# An antibody Fv against a DUF370 protein

The target is a DUF370 domain-containing protein from a Bacillota bacterium, or possibly one domain of it.

Target sequence: MFLHLGGSTIIPAEEVIMILDLKSARQSKITMELISLLEAEGMIAEASPGVHKSLTITDDKAYLSPISSVTLKNRLHFWLGSEKEG

Starting Fv: VH: EVQLVESGGGLVQPGRSLRLSCTTSGFILRYFEISWFRQAPGKGLEWVGFIRSKKRGGTAEYAAFVKGRFTISRDDSRSIAYLQMTSLKPEDTAVYYCSRLDLIFYAFLYWGQGTLVTVSS VL: DILMTQTPLSLSVTPGQPASISCKSSQSLLNSNGTNILYWYLQKPGQSPQLLIYEGSDRFSGVPERFSGSGSGTDFTLKIRRVEAEDVGVYYCMQLFQNPPTFGQGTKVEIK

This is the structural model for those sequences.
């Protein structure tokens, strides 16, 4: 099962560790310190260029997406719920 | 701890060439694009051009007024970006800045102190 | 290219009084996801530009609450509720909606 993050960026849903709302993250000193380190080390990728609404953290990289964290979390929960019911 | 430092500015005669350097630290340059800006004495800020990260092709784009005379390049192993200026004109007299686009804010947060280029006889 | 027009180009303000700077763009800066890709920078004398406002209205970290950005589309305003001596410098609006990035002409703010 794959999670579509915008543009041509698709990741395996099972690799998702967490999905952050960028507006909230920008207001947290601790969160921004961690994100800034990831950015400086080249571990942040853009799903598409421009202004983003969410950051999806995986084992390998973190992905900036124009899709809201709520939307992405709903898509991920549906996937997990379908697998569980199956 | 992200830092950019411009160097290589100075006084040059019209028609000559000059290479500016943007020395970076606190991040791994190959993952980032670098933009150059300039500001003529007493004037506003103006974008000169940028060079994409190597992953995005490593290609450069330029403002219309400098295309053909300036070349932006990068040496990711040394963490340096360059602005090669040729056929310099008095109108190119300015403080030149390099800047890194921040992806989280999608904004130019990190600027060097600038280096002055004066083109005069 | 997107033309960015600032007014006024110069302000002389008594300390403690408000200041207001207008920025108009030649086309809308409103992104399809509802975000204005418009910035305000301050360049203090002898310094590099520093970010004040991003996304049209959001204050960058550490920017005093006396600064506020407003507007959408083509019309934007930066307000300083009570100008302080440290606020002197040149204010620029700037867009990243499309290449090339472009700046307004700048508004010089001085204390009278």
């Amino acid at each position: 099962m794959f999670l579509h993050l915008g543009g041509s960026t698709i990741i395996p849903a099972e690799e998702v560790i967490m999905i952050l709302d960028l507006k909230s993250a920008r207001q947290s000193k601790i969160t921004m310190e961690l994100i800034s380190l990831l950015e400086a080390e080249g571990m942040i990728a853009e799903a598409s260029p421009g202004v983003h609404k969410s950051l999806t953290i995986t084992d390998d990289k973190a992905y900036l997406s124009p899709i809201s964290s709520v939307t992405l979390k709903n898509r991920l929960h549906f996937w997990l719920g379908s697998e569980k019911e199956g | 701890e992200v830092q950019l430092v411009e160097s290589g500015g100075g006084l040059v005669q019209p028609g000559r060439s000059l290479r500016l350097s943007c020395t970076t630290s606190g991040f791994i340059l190959r993952y980032f694009e670098i933009s150059w800006f300039r500001q003529a004495p007493g004037k506003g800020l103006e974008w000169v051009g940028f060079i994409r990260s190597k992953k995005r092709g490593g290609t450069a784009e330029y403002a219309a007024f400098v295309k053909g005379r300036f070349t932006i390049s990068r040496d990711d192993s040394r963490s340096i970006a360059y602005l090669q200026m040729t056929s310099l004109k008095p109108e190119d007299t300015a403080v030149y800045y390099c800047s890194r686009l921040d992806l989280i804010f999608y904004a130019f947060l990190y600027w060097g102190q600038g280096t002055l280029v004066t083109v005069s006889s | 290219d997107i033309l960015m027009t600032q007014t006024p180009l110069s302000l002389s303000v008594t300390p403690g009084q408000p200041a207001s700077i207008s920025c108009k763009s030649s086309q809308s800066l409103l992104n399809s996801n509802g975000t204005n890709i418009l910035y305000w920078y301050l360049q203090k004398p002898g310094q590099s530009p520093q970010l004040l406002i991003y996304e049209g209205s959001d204050r960058f970290s550490g920017v005093p609450e006396r600064f506020s950005g407003s507007g959408s589309g083509t019309d934007f305003t930066l307000k300083i509720r009570r100008v302080e001596a440290e606020d002197v410098g040149v204010y620029y609006c700037m867009q990243l909606f499309q290449n090339p990035p472009t700046f307004g002409q700048g508004t010089k703010v001085e204390i009278k």

The site spans a helical face, from R26 through M32 and I35 to E39 and E41, with adjoining strands and a loop carrying V51. Binder residues are labelled VH or VL, unlabelled residues are the target's, and numbering is sequential along each chain. All structures and outcomes here are computed predictions about the interface, not measurements.

## The helical face and its flanks

Round 1 makes two substitutions, VL T35N and VL Y54R. The threonine lies against V51, and the framework tyrosine against R26. The design ranks worse than the start. The asparagine only grazes V51, and the arginine puts a positive charge beside R26, where repulsion is likely.

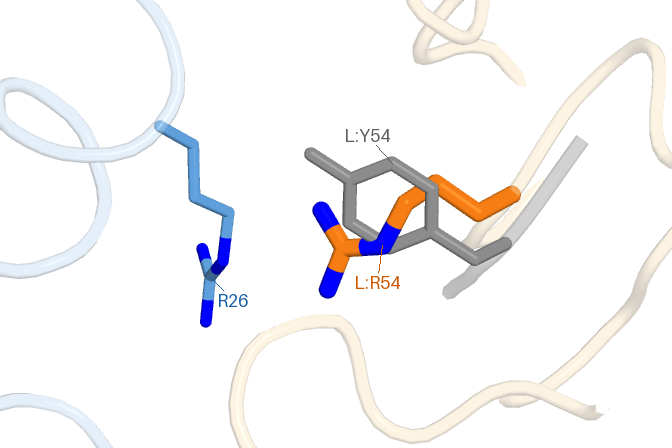
VL Y54R beside R26, with the old side chain gray, the new one orange and target residues blue. In every panel, a dashed line is a polar contact in that particular model; only those that persist from model to model count as bonds in the text.

Round 2 combines VH D102E and VH I104W in CDR-H3. The aspartate sits near the like-charged E39, while the isoleucine packs against M32, I35 and L64 and makes a backbone hydrogen bond to R26. The pair is predicted to impair binding. The glutamate retains the charge conflict, and although the tryptophan reaches L22, A25, S36 and E39, VH R100 loses its salt bridge to E39. The large ring may crowd this patch.

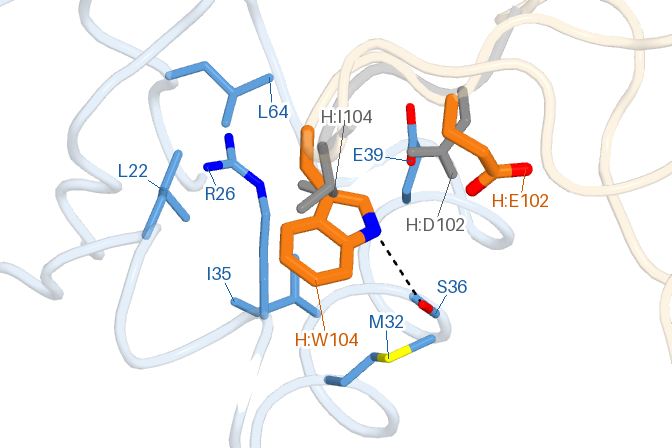
VH I104W and VH D102E with L22, R26, M32, I35, S36, E39 and L64.

Round 3 tries VH I28V and VL N33Q. The isoleucine, in CDR-H1, touches E41 and bonds backbone to backbone with A40. The asparagine, in CDR-L1, hydrogen-bonds to V51 and K53. The design ranks better and becomes the running best. The bonds to A40 and K53 persist while the E41 and V51 contacts go, so the contacts do not explain the gain.

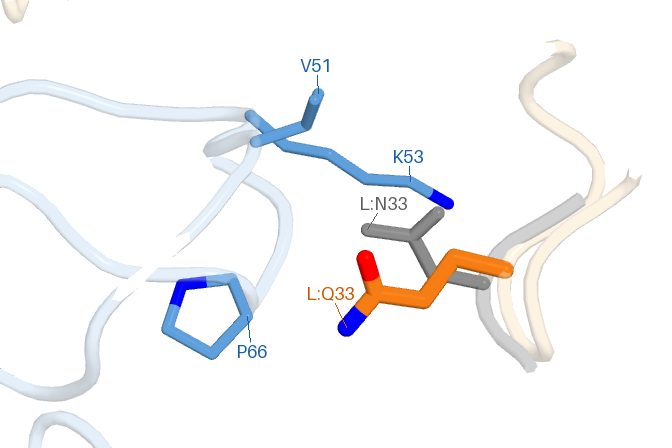
VL N33Q near V51, K53 and P66.

Round 4 introduces VH V28I, VH R100Y and VH I104F, replacing the residues that meet A40, E39 and the M32 patch, respectively. The predicted loss is large. The restored isoleucine touches A40 and E41, the tyrosine finds no stable partner, and the phenylalanine reaches L22 and A25 but leaves L64. Losing the salt bridge and enlarging VH 104 are both plausible costs.

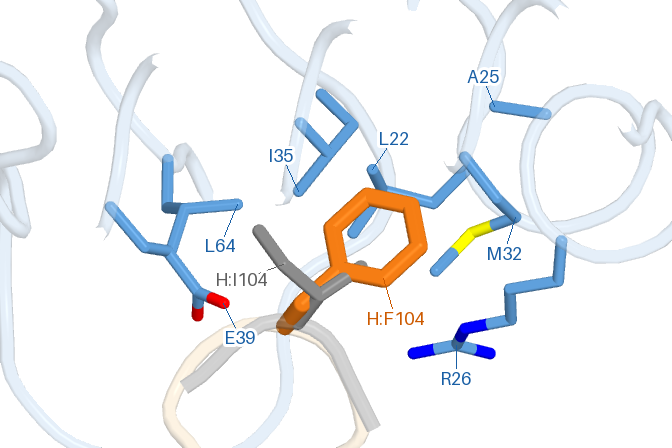
VH I104F among L22, A25, R26, M32, I35, E39 and L64.

Round 5 makes VH G26A, VH F32R and VH L103Y. The glycine grazes A40, the phenylalanine covers E39 and A40, and the leucine's backbone bonds to E39. The set is predicted to be tolerated, with no advance on the running best. The alanine remains marginal, the arginine pairs with E39 and bonds to the I44 backbone, and the tyrosine rests on E46 and L64. Lost CDR-H1 contacts with A40 and E41 may offset these additions.

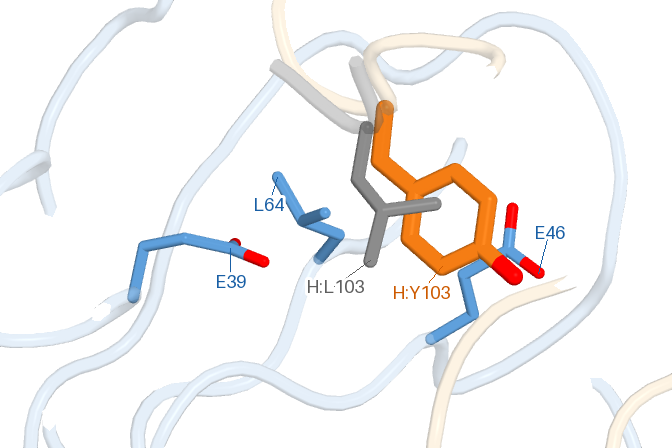
VH L103Y with E39, E46 and L64.

Round 6 brings VH L103H, VH I104L and VL Y54D, at the positions meeting E39, the M32 patch and R26, respectively. The design ranks lower, even though the aspartate forms salt bridges with K23 and R26. The histidine bonds to H52 instead of E39, and the new leucine keeps only I35. Its different branching may fit the patch poorly.

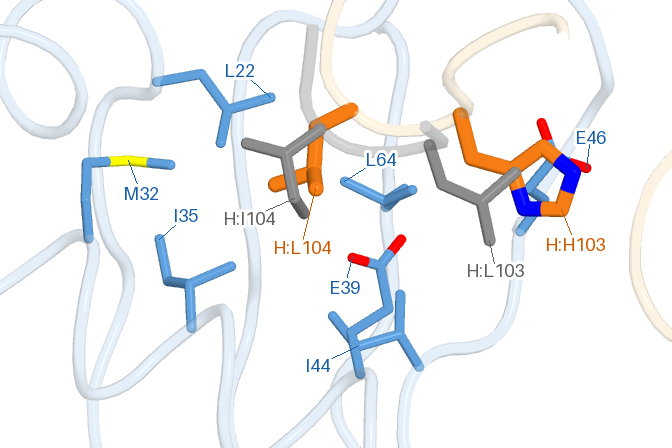
VH I104L and VH L103H near L22, M32, I35, E39, I44, E46 and L64.

In round 7, VH I104T alters the residue on the M32 patch, and VL Q33N restores the original neighbour of K53. Together they are predicted to be very damaging. The asparagine still holds K53, and the threonine touches L22, M32 and I35 but not L64. Undoing part of round 3 may contribute, as may placing a hydroxyl among nonpolar side chains.

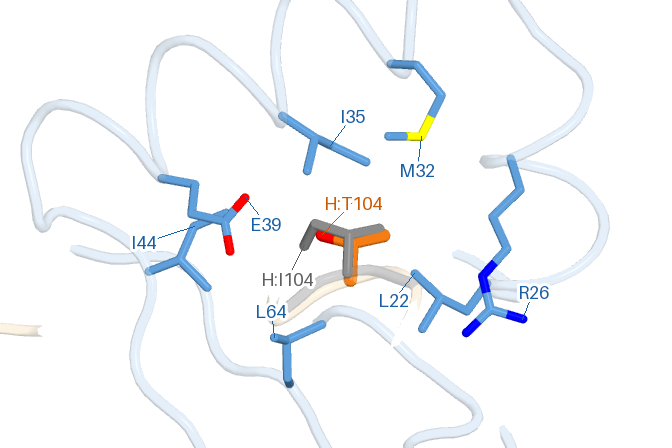
VH I104T with L22, R26, M32, I35, E39, I44 and L64.

Round 8 pairs VH V28F, at the backbone bond to A40, with VH I104W, on the M32 patch. It ranks far worse. The complex cannot be modelled reliably, so new contacts are unknown, though the result fits the earlier losses with aromatic rings at VH 104.

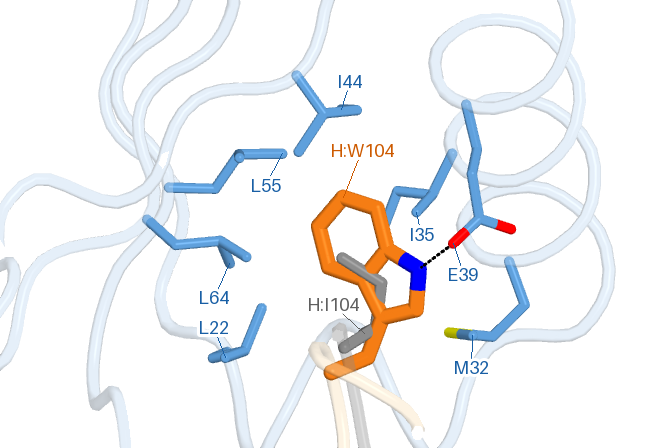
VH I104W with L22, M32, I35, E39, I44, L55 and L64.

## Around the rim and the charged residues

Round 9 makes VH F27W, VH D102L and VL E55T. The phenylalanine touches A40, the aspartate lies near E39, and the glutamate forms a salt bridge with R26. Binding is predicted to be severely impaired. Again the binder's placement is uncertain, and removing the partner of R26 is only one possible cause.

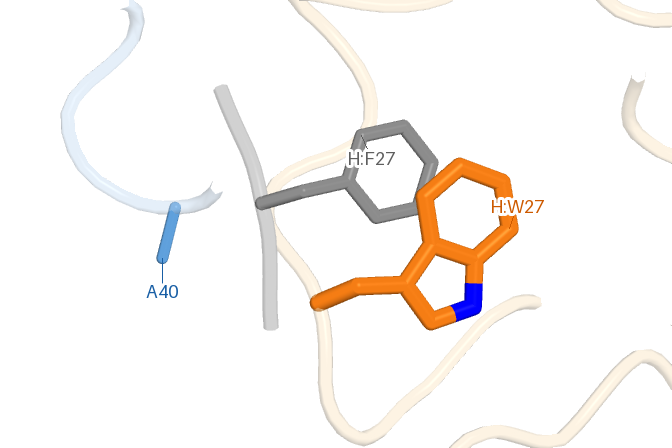
VH F27W beside A40.

Round 10 tries VH R56L, VL Q33V and VL S61Y. The arginine brushes E46 and P49, the glutamine holds K53, and the serine just reaches R26. The result is a predicted loss. The leucine has no lasting contact, and the valine touches K53 without the hydrogen bond. The tyrosine's new packing against K29 apparently does not compensate.

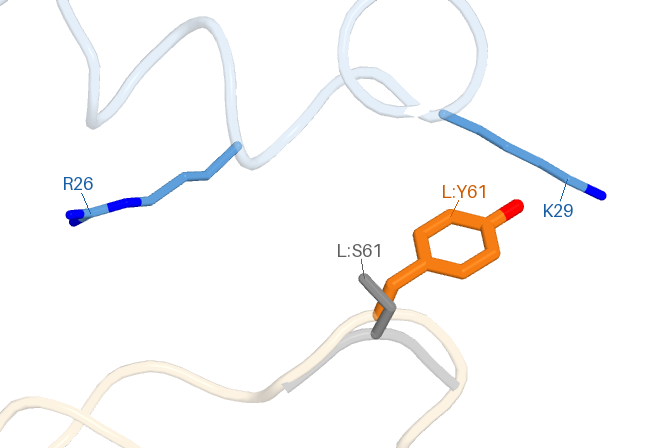
VL S61Y near R26 and K29.

Round 11 combines VH F32S, VH F105L and VL N31Q. The first phenylalanine covers E39 and A40, the second covers R26 and M32, and the asparagine grazes V51. The design ranks far lower. The serine loses contact, the leucine keeps only R26, and the glutamine stays peripheral. Removing both rings probably leaves too much of the helical face uncovered.

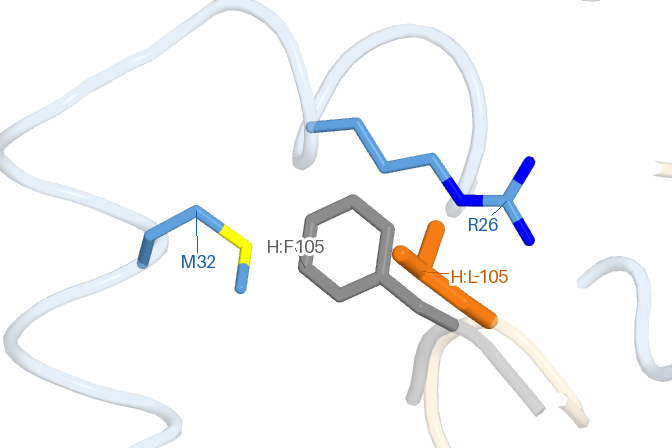
VH F105L with R26 and M32.

Round 12 makes VH D102R, beside E39, and VH Y106E, where the tyrosine lies on G50 and V51. A large predicted loss follows. The arginine pairs with E39 and bonds to S36, but the glutamate, while bonding to H52, gives up the loop packing and approaches the like-charged E46. Those costs may outweigh the new salt bridge.

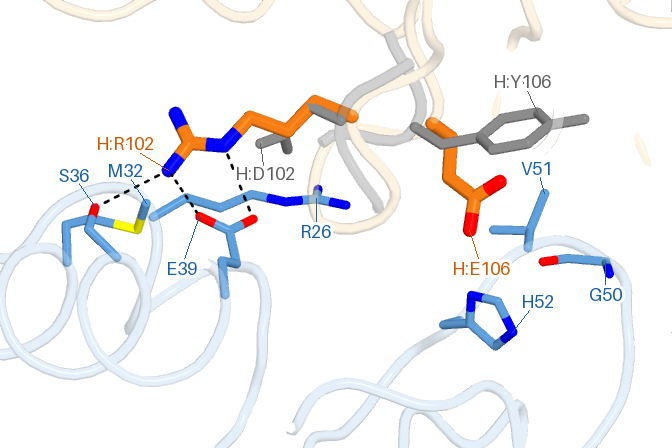
VH Y106E and VH D102R with R26, M32, S36, E39, G50, V51 and H52.

## The strands and neighbouring surfaces

Round 13 introduces VH Y31D, VH F32Y and VH L103W. The old tyrosine touches E41 and G42, the phenylalanine E39 and A40, and the leucine E39 through its backbone. The set is predicted to be advantageous and becomes the running best. The aspartate only brushes G42, the new tyrosine both packs against and hydrogen-bonds to E39, and the tryptophan spreads over I44, A45, E46 and L64. Either ring could help, despite the loss of contacts with A40.

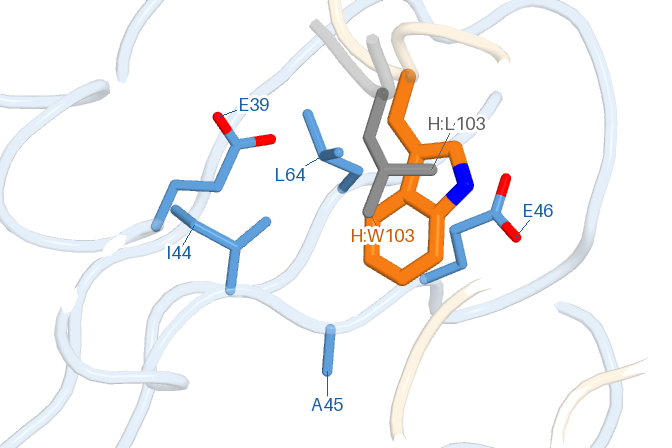
VH L103W with E39, I44, A45, E46 and L64.

Round 14 tries VH V28T, VH D31E and VH R56G. The valine rests on G42, the aspartate grazes it, and the arginine grazes P49. The design ranks worse. None of the replacements keeps a stable contact, and packing also lapses between VH Y32 and E39 and between VH I104 and L22. The rim may help seat the centre.

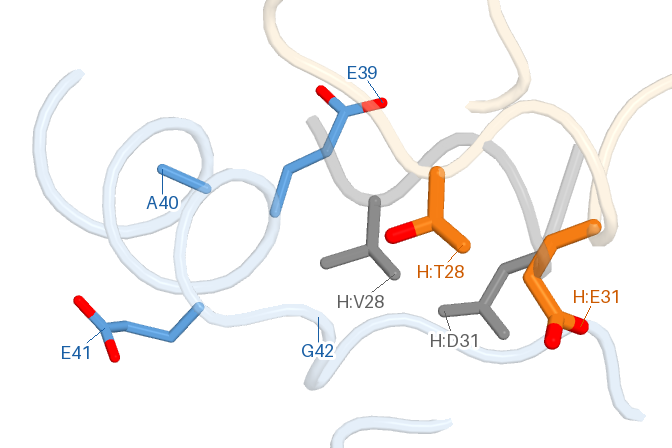
VH V28T and VH D31E near E39, A40, E41 and G42.

Round 15 pairs VH R100K, at the salt bridge to E39, with VL N31L, at the fringe of V51. The rank is essentially unchanged, and the running best stands. Lysine preserves the bridge and leucine settles against V51, suggesting that either positive side chain can serve at VH 100.

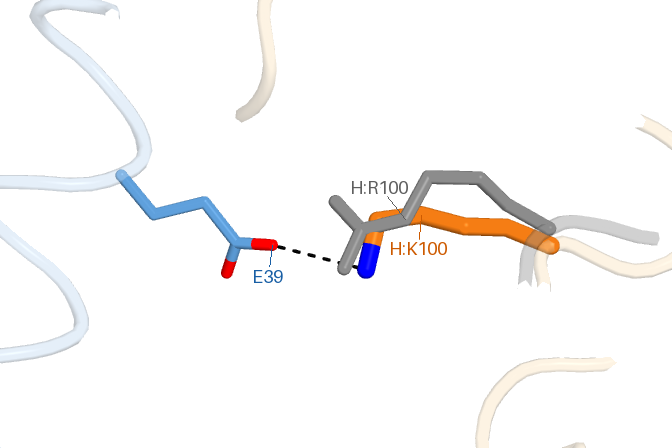
VH R100K beside E39.

Round 16 makes VH W103L, removing the ring over I44 to E46 and L64, and VL N31D, next to V51. The pair is predicted to be tolerated, but is not carried forward. The leucine retains E46 and L64 and makes a backbone bond to H52, while the aspartate loses contact. Tryptophan therefore seems dispensable, and may not account for the gain in round 13.

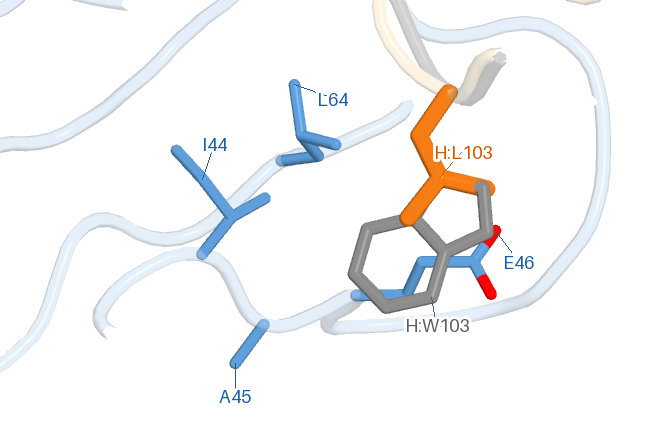
VH W103L with I44, A45, E46 and L64.

Round 17 combines VH I104V and VL I37L. The VH isoleucine packs against L22, M32, I35 and L64, whereas the VL one scarcely reaches V51. The design ranks higher and becomes the running best. Valine gives up L64 but keeps the rest, including the backbone bond to R26, and leucine now packs against V51. Valine is nonpolar and beta-branched like isoleucine, which may suit the patch, though the gain could come from either substitution.

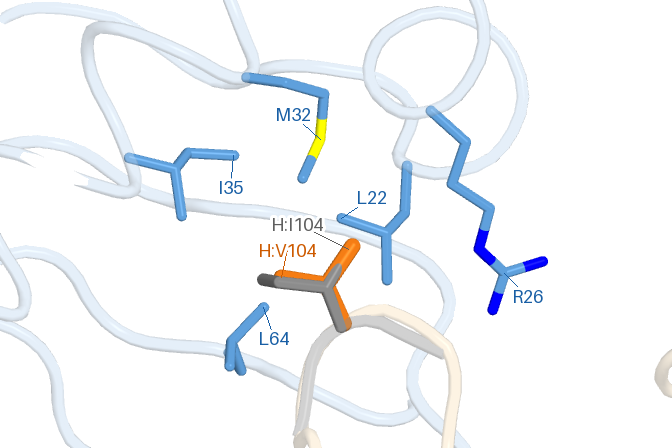
VH I104V among L22, R26, M32, I35 and L64.

Round 18 tries VH V28I, on G42, and VH Y110G, where the tyrosine brushes E39. The predicted effect is neutral, and neither is kept. The isoleucine skims E39 through G42 and the glycine makes no stable contact, suggesting that both positions are peripheral in this design.

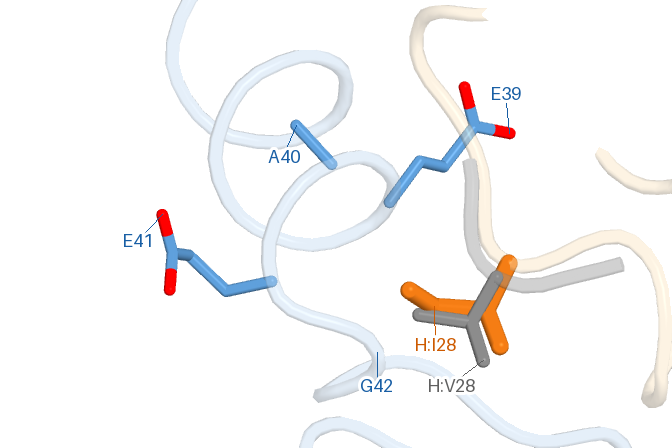
VH V28I near E39, A40, E41 and G42.

## The interface as a whole

The best design comes from round 17. It carries VH I28V, Y31D, F32Y, L103W and I104V with VL N33Q and I37L, ranks far better than the start, and has a confidently predicted interface.

Final Fv: VH: EVQLVESGGGLVQPGRSLRLSCTTSGFVLRDYEISWFRQAPGKGLEWVGFIRSKKRGGTAEYAAFVKGRFTISRDDSRSIAYLQMTSLKPEDTAVYYCSRLDWVFYAFLYWGQGTLVTVSS VL: DILMTQTPLSLSVTPGQPASISCKSSQSLLNSQGTNLLYWYLQKPGQSPQLLIYEGSDRFSGVPERFSGSGSGTDFTLKIRRVEAEDVGVYYCMQLFQNPPTFGQGTKVEIK

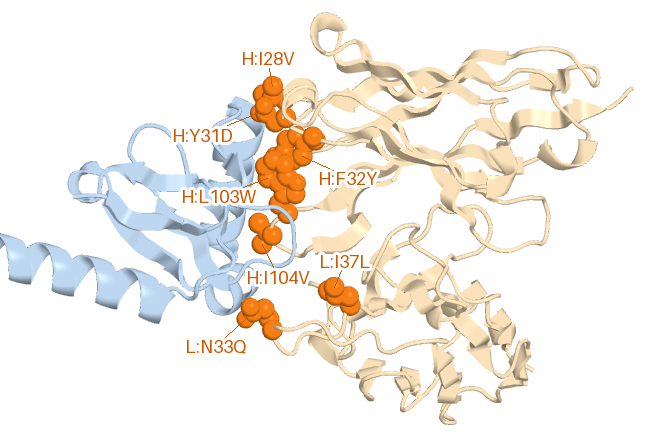
The final complex, with the target pale blue, the binder pale orange and side chains that differ from the start as orange spheres.

Because substitutions came in groups, the preferences at single positions are inferences. The predictions favor a compact, nonpolar, beta-branched residue, valine or isoleucine, at VH 104 against L22, M32 and I35. Designs with aromatics, leucine or threonine there all rank lower. The neighbouring strand surface is more permissive, accepting leucine, tyrosine or tryptophan at VH 103.

Around this centre, the predictions favor complementary charges: arginine or lysine at VH 100 for E39, and glutamate at VL 55 for R26. They also favor tyrosine at VH 32 on E39, aromatic cover from VH F105, VH Y106 and VL Y54, leucine at VL 37 against V51, and glutamine at VL 33 bonding to K53. They argue against placing like charges beside R26 or E46, stripping away rim contacts, and trading nonpolar packing for extra salt bridges.